Scientist: The target is a PadR-like family transcriptional regulator from Actinomycetes, with this sequence: MTTPPRLTKATLAVIDVLTAANEADPMWGLRICEEADLGPGTVYPILERLAEIGWLTSYWEAEQPSGRPRRRYYQLTGAGRMEAAAAKAARESRRRRWRPRGTAAPGFEAP

The starting nanobody, numbered sequentially along its chain, is: QVQLQESGGGLVQPGGSLRLSCAASGRTFELVGASWFRQAPGKEREFVATANLVEGSAFYADSVQGRFTVSRDNAKNTVYLQMNSLKPEDTAVYYCAILVEEDEDDFYLYWGQGTQVTVSS

Modelled complex:
Amino acid sequence: MTTPPRLTKATLAVIDVLTAANEADPMWGLRICEEADLGPGTVYPILERLAEIGWLTSYWEAEQPSGRPRRRYYQLTGAGRMEAAAAKAARESRRRRWRPRGTAAPGFEAP
Amino acid sequence: QVQLQESGGGLVQPGGSLRLSCAASGRTFELVGASWFRQAPGKEREFVATANLVEGSAFYADSVQGRFTVSRDNAKNTVYLQMNSLKPEDTAVYYCAILVEEDEDDFYLYWGQGTQVTVSS
């Protein structure tokens, strides 16, 4: 049974954290939980679903001299960044749509 | 549920052009975003292009920048990938992925079935 991925409020929060990340300051599972203020039971399934649809990639931290468990780092793909931004923009535009009927702004309904 | 119909693929000579279509139909929804991926035989699926249909911005893989353009039909729930200056390396099955809003703040990602593009002398 295949259900299309849904962008929940929790999913958008995880994406916000990943959007702020960069190569010099990468994100791993527990750090994402802390920054998104969500539990691991919520965050990890989101990460797996985002990876499955190609919005997210991951890679393992290099082996550490300390011997501690390696972290799995996560980052957004170009598609992930743009699609999430589109969803956020749609939400914001709907909250600001108090104008009378007329020509639609770019990215809503084209005349 | 939203249904996607992909079309516009086929065989074309190097330097030619094709326009892929990804048409969405179904219950009331708004198109929010569109992405294209491609997969050549024996290779991993790769990102091609994406567009924020609300903001009107787009992002392209380096390999297609300047040759491919995502656009939208103002009167339809259809997005297009215009592919110009095609090369044999562009040969692949192309997949569209459409982000829609079906209810307030309910966003869903739908995948097309794929369409073959072959660029050959």

Colleague: Every structure and outcome here is a computed prediction, not an experimental measurement.

Scientist: The first step is T50V, in CDR2. What does it do?

Colleague: The binder's Thr50 rests against the target's Ala79 and Met82, and the predicted effect of replacing it is positive. Valine keeps both contacts and adds the target's Glu83, although the binder's Ser35 loses its hydrogen bond to that residue. Swapping a hydroxyl for a methyl probably suits this largely nonpolar patch. Val50 is carried forward.

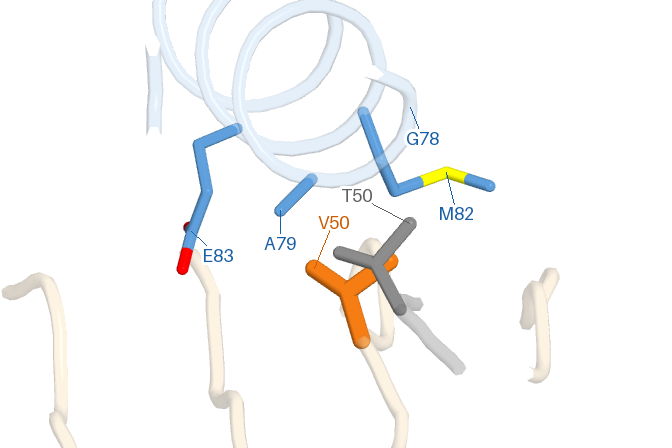
T50V, with the old side chain gray, the new one orange and the target's Gly78, Ala79, Met82 and Glu83 blue. In every panel, a dashed line is a polar contact in that particular model; some don't hold up in repeat predictions, and the text doesn't count them.

Scientist: What about F107W, in CDR3?

Colleague: The binder's Phe107 sits among the target's Leu7, Leu12, Ala87, Ala90 and Arg91, and forms a backbone hydrogen bond with Leu7. Tryptophan brings a large predicted loss against the best design so far. The hydrogen bond survives, but the Ala90 contact goes, suggesting that the double ring is too bulky to settle in the same way.

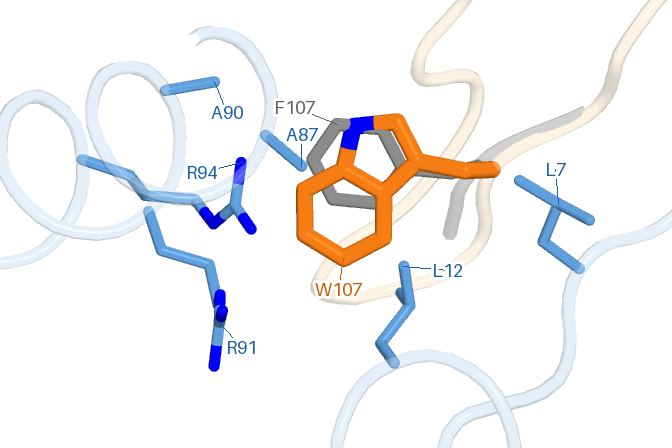
F107W among the target's Leu7, Leu12, Ala87, Ala90 and Arg91.

Scientist: And F59L, in CDR2?

Colleague: At this point Phe59 touches only the target's Gly78. Leucine outperforms it in silico and joins the best design so far. It touches the same glycine, so the contacts don't explain the gain, though a smaller, nonaromatic side chain may fit more comfortably against the helix.

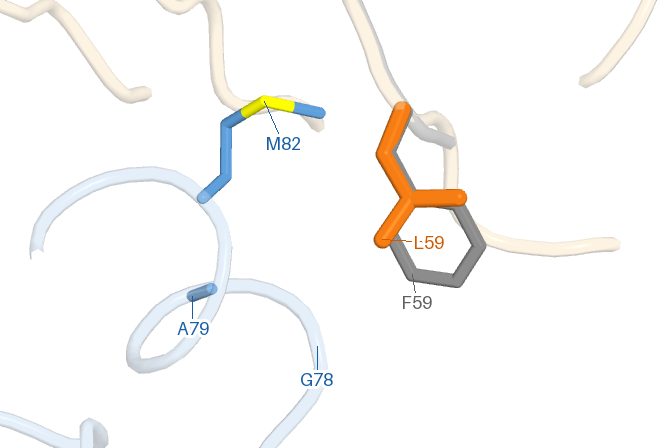
F59L beside the target's Gly78, Ala79 and Met82.

Scientist: How does N52V fare in the same loop?

Colleague: Asn52 lies against the target's Met82 and Ala86. The replacement is strongly disfavored by the calculation. Valine retains both contacts, but the binder's Val54 and Glu55 lose touch with the target's Ala89. Asparagine may support a loop shape that branched valine disturbs, so it stays.

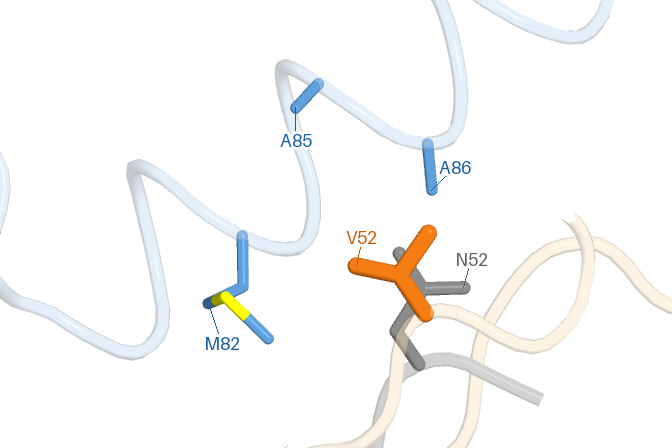
N52V near the target's Met82, Ala85 and Ala86.

Scientist: What happens with G33I, in CDR1?

Colleague: Gly33 only grazes the target's Glu83. Isoleucine underperforms badly in silico, and no reliable binding arrangement emerges. There may be no room for its side chain, or the loop may need glycine's backbone freedom.

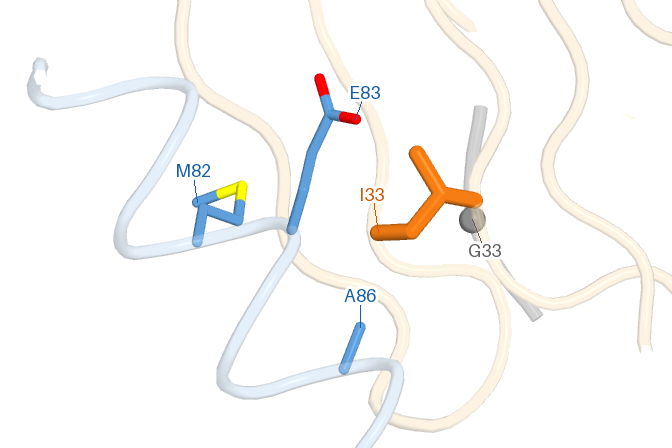
G33I near the target's Met82, Glu83 and Ala86.

Scientist: Next is E101L, in CDR3. What does that change?

Colleague: Glu101 forms a salt bridge with the target's Arg94. Leucine is predicted to boost binding, and it is kept. It nestles against the target's Ala90 and Arg94, while that arginine gains a salt bridge with the binder's Glu30 and a hydrogen bond to the backbone of Glu102. The binder's Asp105 loses contact with the target's Arg91. The likely benefit is added nonpolar packing while other residues satisfy the charge of Arg94.

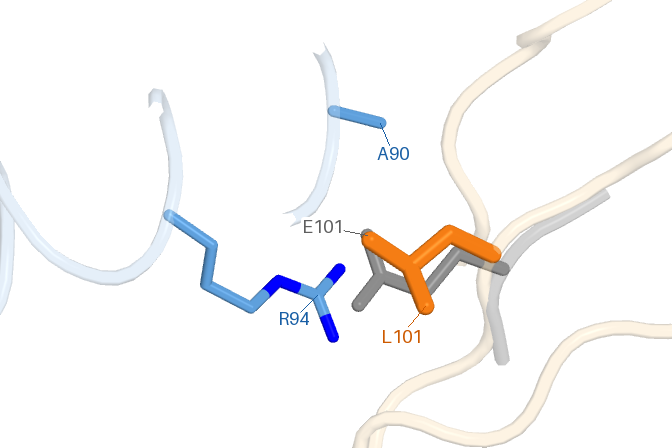
E101L beside the target's Ala90 and Arg94.

Scientist: Further along that loop, what about D106E?

Colleague: Asp106 pairs with the target's Arg6 through a salt bridge. The predicted effect is neutral. Glutamate preserves the bridge and also lies along the arginine, so either acid seems able to reach this flexible partner. The best design so far keeps aspartate.

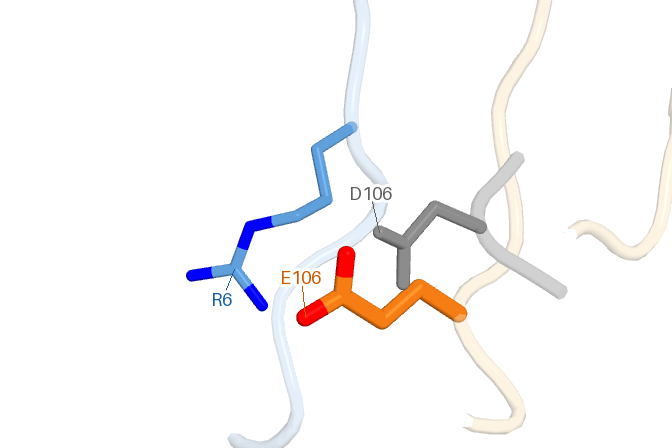
D106E with the target's Arg6.

Scientist: Back in CDR2, how does V50D compare?

Colleague: Val50 contacts the target's Ala79, Met82 and Glu83. Aspartate is predicted to diminish binding sharply, and the complex can't be modelled with confidence. It would probably bury a negative charge in a nonpolar patch, close to the like charge of Glu83. That fits valine's earlier advantage over threonine.

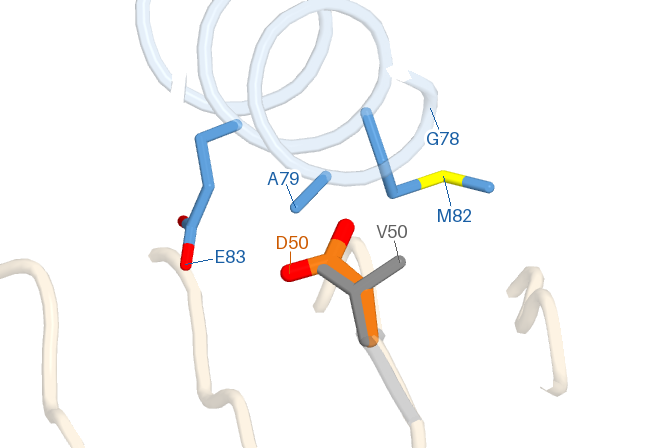
V50D laid onto the earlier design's pose, with the target's Gly78, Ala79, Met82 and Glu83.

Scientist: And A58R, also in CDR2?

Colleague: Ala58 has only a marginal contact with the target's Met82. The calculation shows no real preference, so alanine remains. Arginine is just as peripheral, although the binder's neighboring Ser57 now meets Met82. The long side chain presumably points toward solvent.

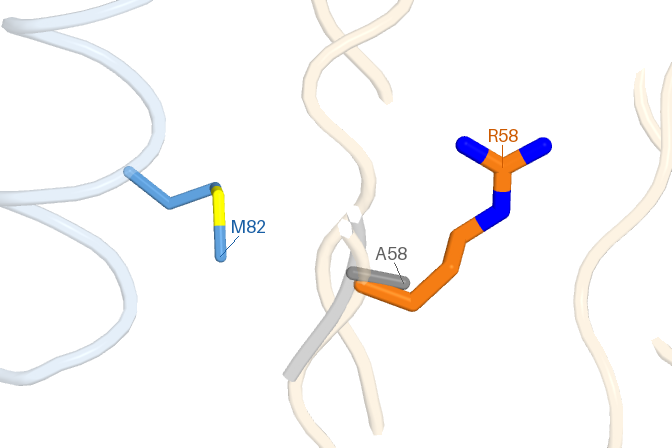
A58R near the target's Met82.

Scientist: What does F107K do in CDR3?

Colleague: Phe107 still fills the site formed by the target's Leu7, Leu12, Ala87, Ala90 and Arg91. The predicted effect is strongly negative, with no dependable placement of the binder. Lysine lacks the ring's broad surface and would bring a positive charge near Arg91, both plausible reasons for the loss.

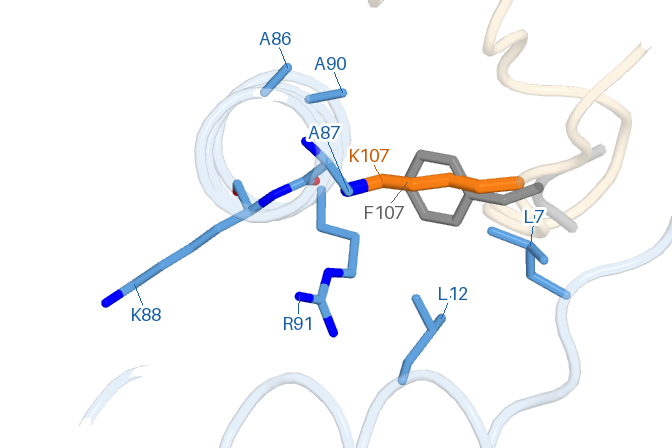
F107K laid onto the earlier design's pose, with the target's Leu7, Leu12, Ala87, Ala90 and Arg91.

Scientist: In CDR1, what comes of G33R?

Colleague: Gly33 sits at the edge of contact with the target's Glu83. Arginine gives a large predicted loss and leaves the docking uncertain. It could in principle pair with the glutamate, but taken with isoleucine, the result suggests that bulk is unwelcome here, whether charged or nonpolar.

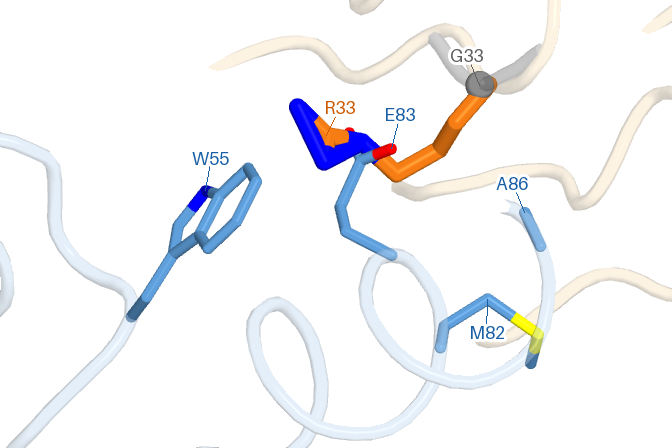
G33R laid onto the earlier design's pose, with the target's Trp55, Met82, Glu83 and Ala86.

Scientist: How about L59I, in CDR2?

Colleague: Leu59 leans on the target's Gly78. Isoleucine performs about equally in silico, so leucine stays. It reaches the target's Met82 as well, but an extra contact needn't mean an advantage. Either medium-sized aliphatic side chain seems to fit.

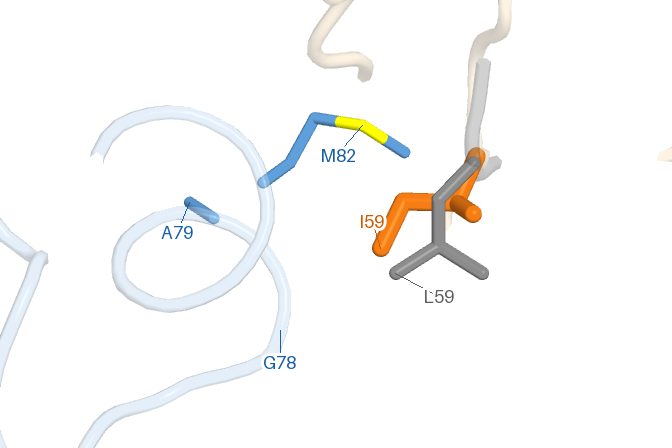
L59I beside the target's Gly78, Ala79 and Met82.

Scientist: And D103E, in CDR3?

Colleague: Asp103 just brushes the target's Arg94. Predicted binding is essentially unchanged, and the replacement isn't kept. Glutamate hardly reaches the arginine either, though the binder's Leu99 picks up a contact with the target's Leu7. Lengthening an acid on the fringe of the interface apparently matters little.

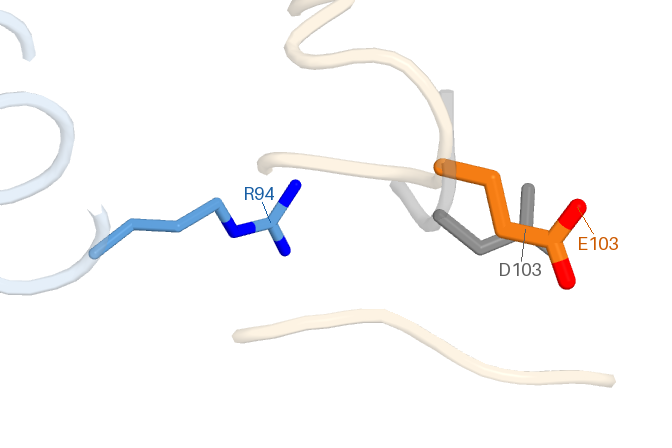
D103E near the target's Arg94.

Scientist: What about L101W, in that same loop?

Colleague: Leu101 lies against the target's Ala90 and Arg94. Tryptophan underperforms the best design so far in silico. It keeps those contacts and adds the target's Arg91, but the backbone of the binder's Glu102 loses its hydrogen bond to Arg94. The large ring may disrupt the polar arrangement that leucine allows.

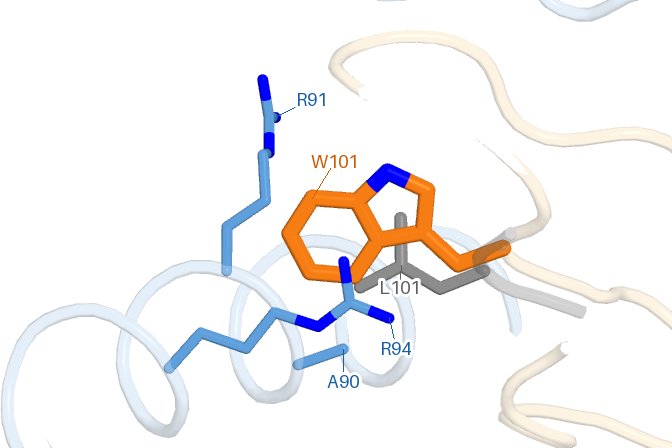
L101W beside the target's Ala90, Arg91 and Arg94.

Scientist: How does Y108F turn out, also in CDR3?

Colleague: Tyr108 covers the target's Pro5 and Arg6. There is no clear predicted gain or loss, so tyrosine is retained. Phenylalanine keeps Arg6 but gives up Pro5, while the binder's Asp106 packs more closely with Arg6. The hydroxyl seems dispensable.

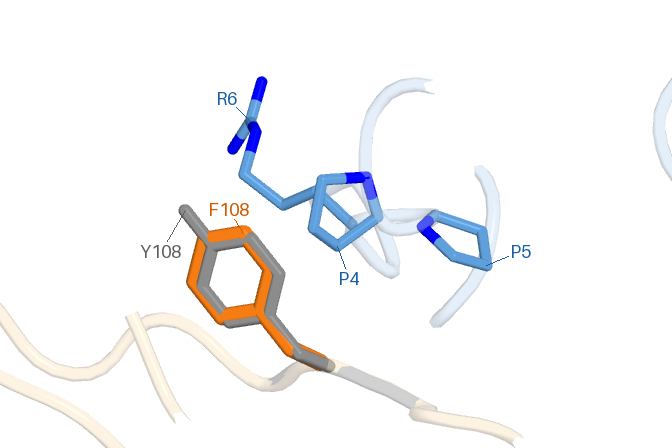
Y108F near the target's Pro4, Pro5 and Arg6.

Scientist: And next door, F107Y?

Colleague: Phe107 has its ring against the target's Leu7, Leu12, Ala87, Ala90 and Arg91. Tyrosine is disfavored by the calculation, though less severely than tryptophan or lysine. It keeps the backbone bond with Leu7 and adds a hydrogen bond to the backbone of Ala87, but loses Ala90 and Arg91. Accommodating the hydroxyl probably shifts the ring out of its snug fit.

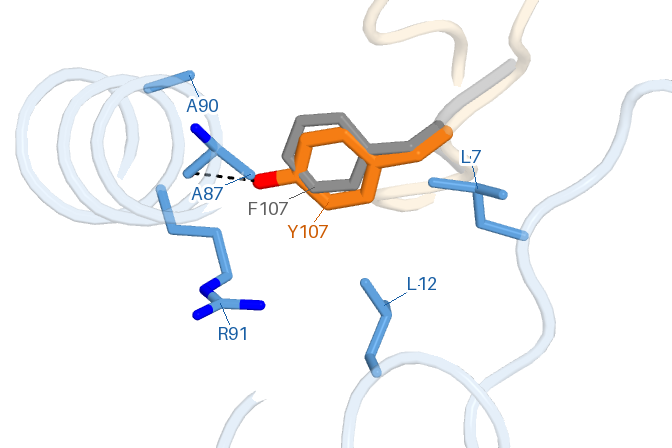
F107Y among the target's Leu7, Leu12, Ala87, Ala90 and Arg91.

Scientist: What is the effect of V32F, in CDR1?

Colleague: Val32 fits against the target's Ala86 and Ala90. Phenylalanine is predicted to diminish binding greatly. Of those two it touches only Ala90, and the binder's Phe37, Val54 and Glu55 lose their respective contacts with the target's Gly54, Ala90 and Ala89. The ring likely props the binder away from the helix.

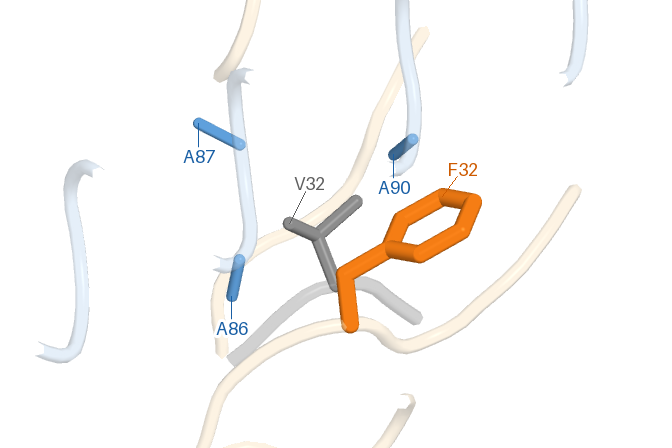
V32F beside the target's Ala86, Ala87 and Ala90.

Scientist: Which design is best overall?

Colleague: The one carrying T50V, F59L and E101L. It far outperforms the starting nanobody in silico, and its interface is predicted with confidence. Its sequence is: QVQLQESGGGLVQPGGSLRLSCAASGRTFELVGASWFRQAPGKEREFVAVANLVEGSALYADSVQGRFTVSRDNAKNTVYLQMNSLKPEDTAVYYCAILVLEDEDDFYLYWGQGTQVTVSS

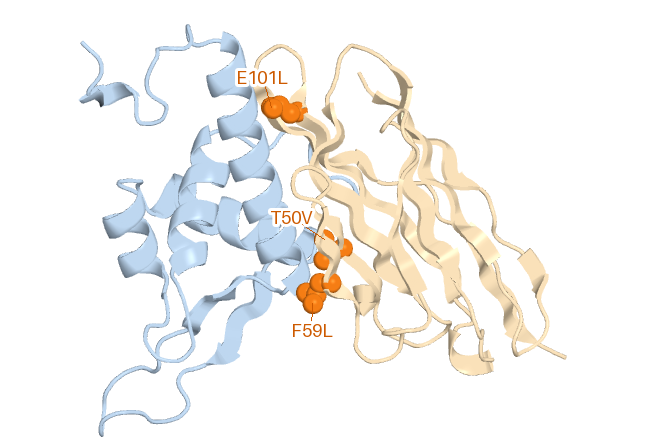
The final complex, with the target pale blue, the binder pale orange and the side chains that differ from the start as orange spheres.

Scientist: So what does this target want from a binder?

Colleague: The predictions favor compact nonpolar side chains along the target's alanine-rich helical stretch from Gly78 to Arg94. On the binder, that means valine at 32 and 50, leucine or isoleucine at 59, and leucine at 101. Phe107 appears to be a key anchor, since all three alternatives lose ground. The computed interface also includes backbone hydrogen bonds from the binder's Phe107 and Leu109 to the target's Leu7 and Pro5.

Around this core, the modelled binder meets the target's arginines with acids: Glu30 with Arg94 and Arg97, Asp105 with Arg94, and either acid at 106 with Arg6. Binder positions 58, 103 and 108 tolerate the replacements tried.

The calculations favor keeping the binder's Gly33 and Asn52, and avoiding charge at 50 or 107, large rings at 32 or 101, and anything bigger than phenylalanine at 107.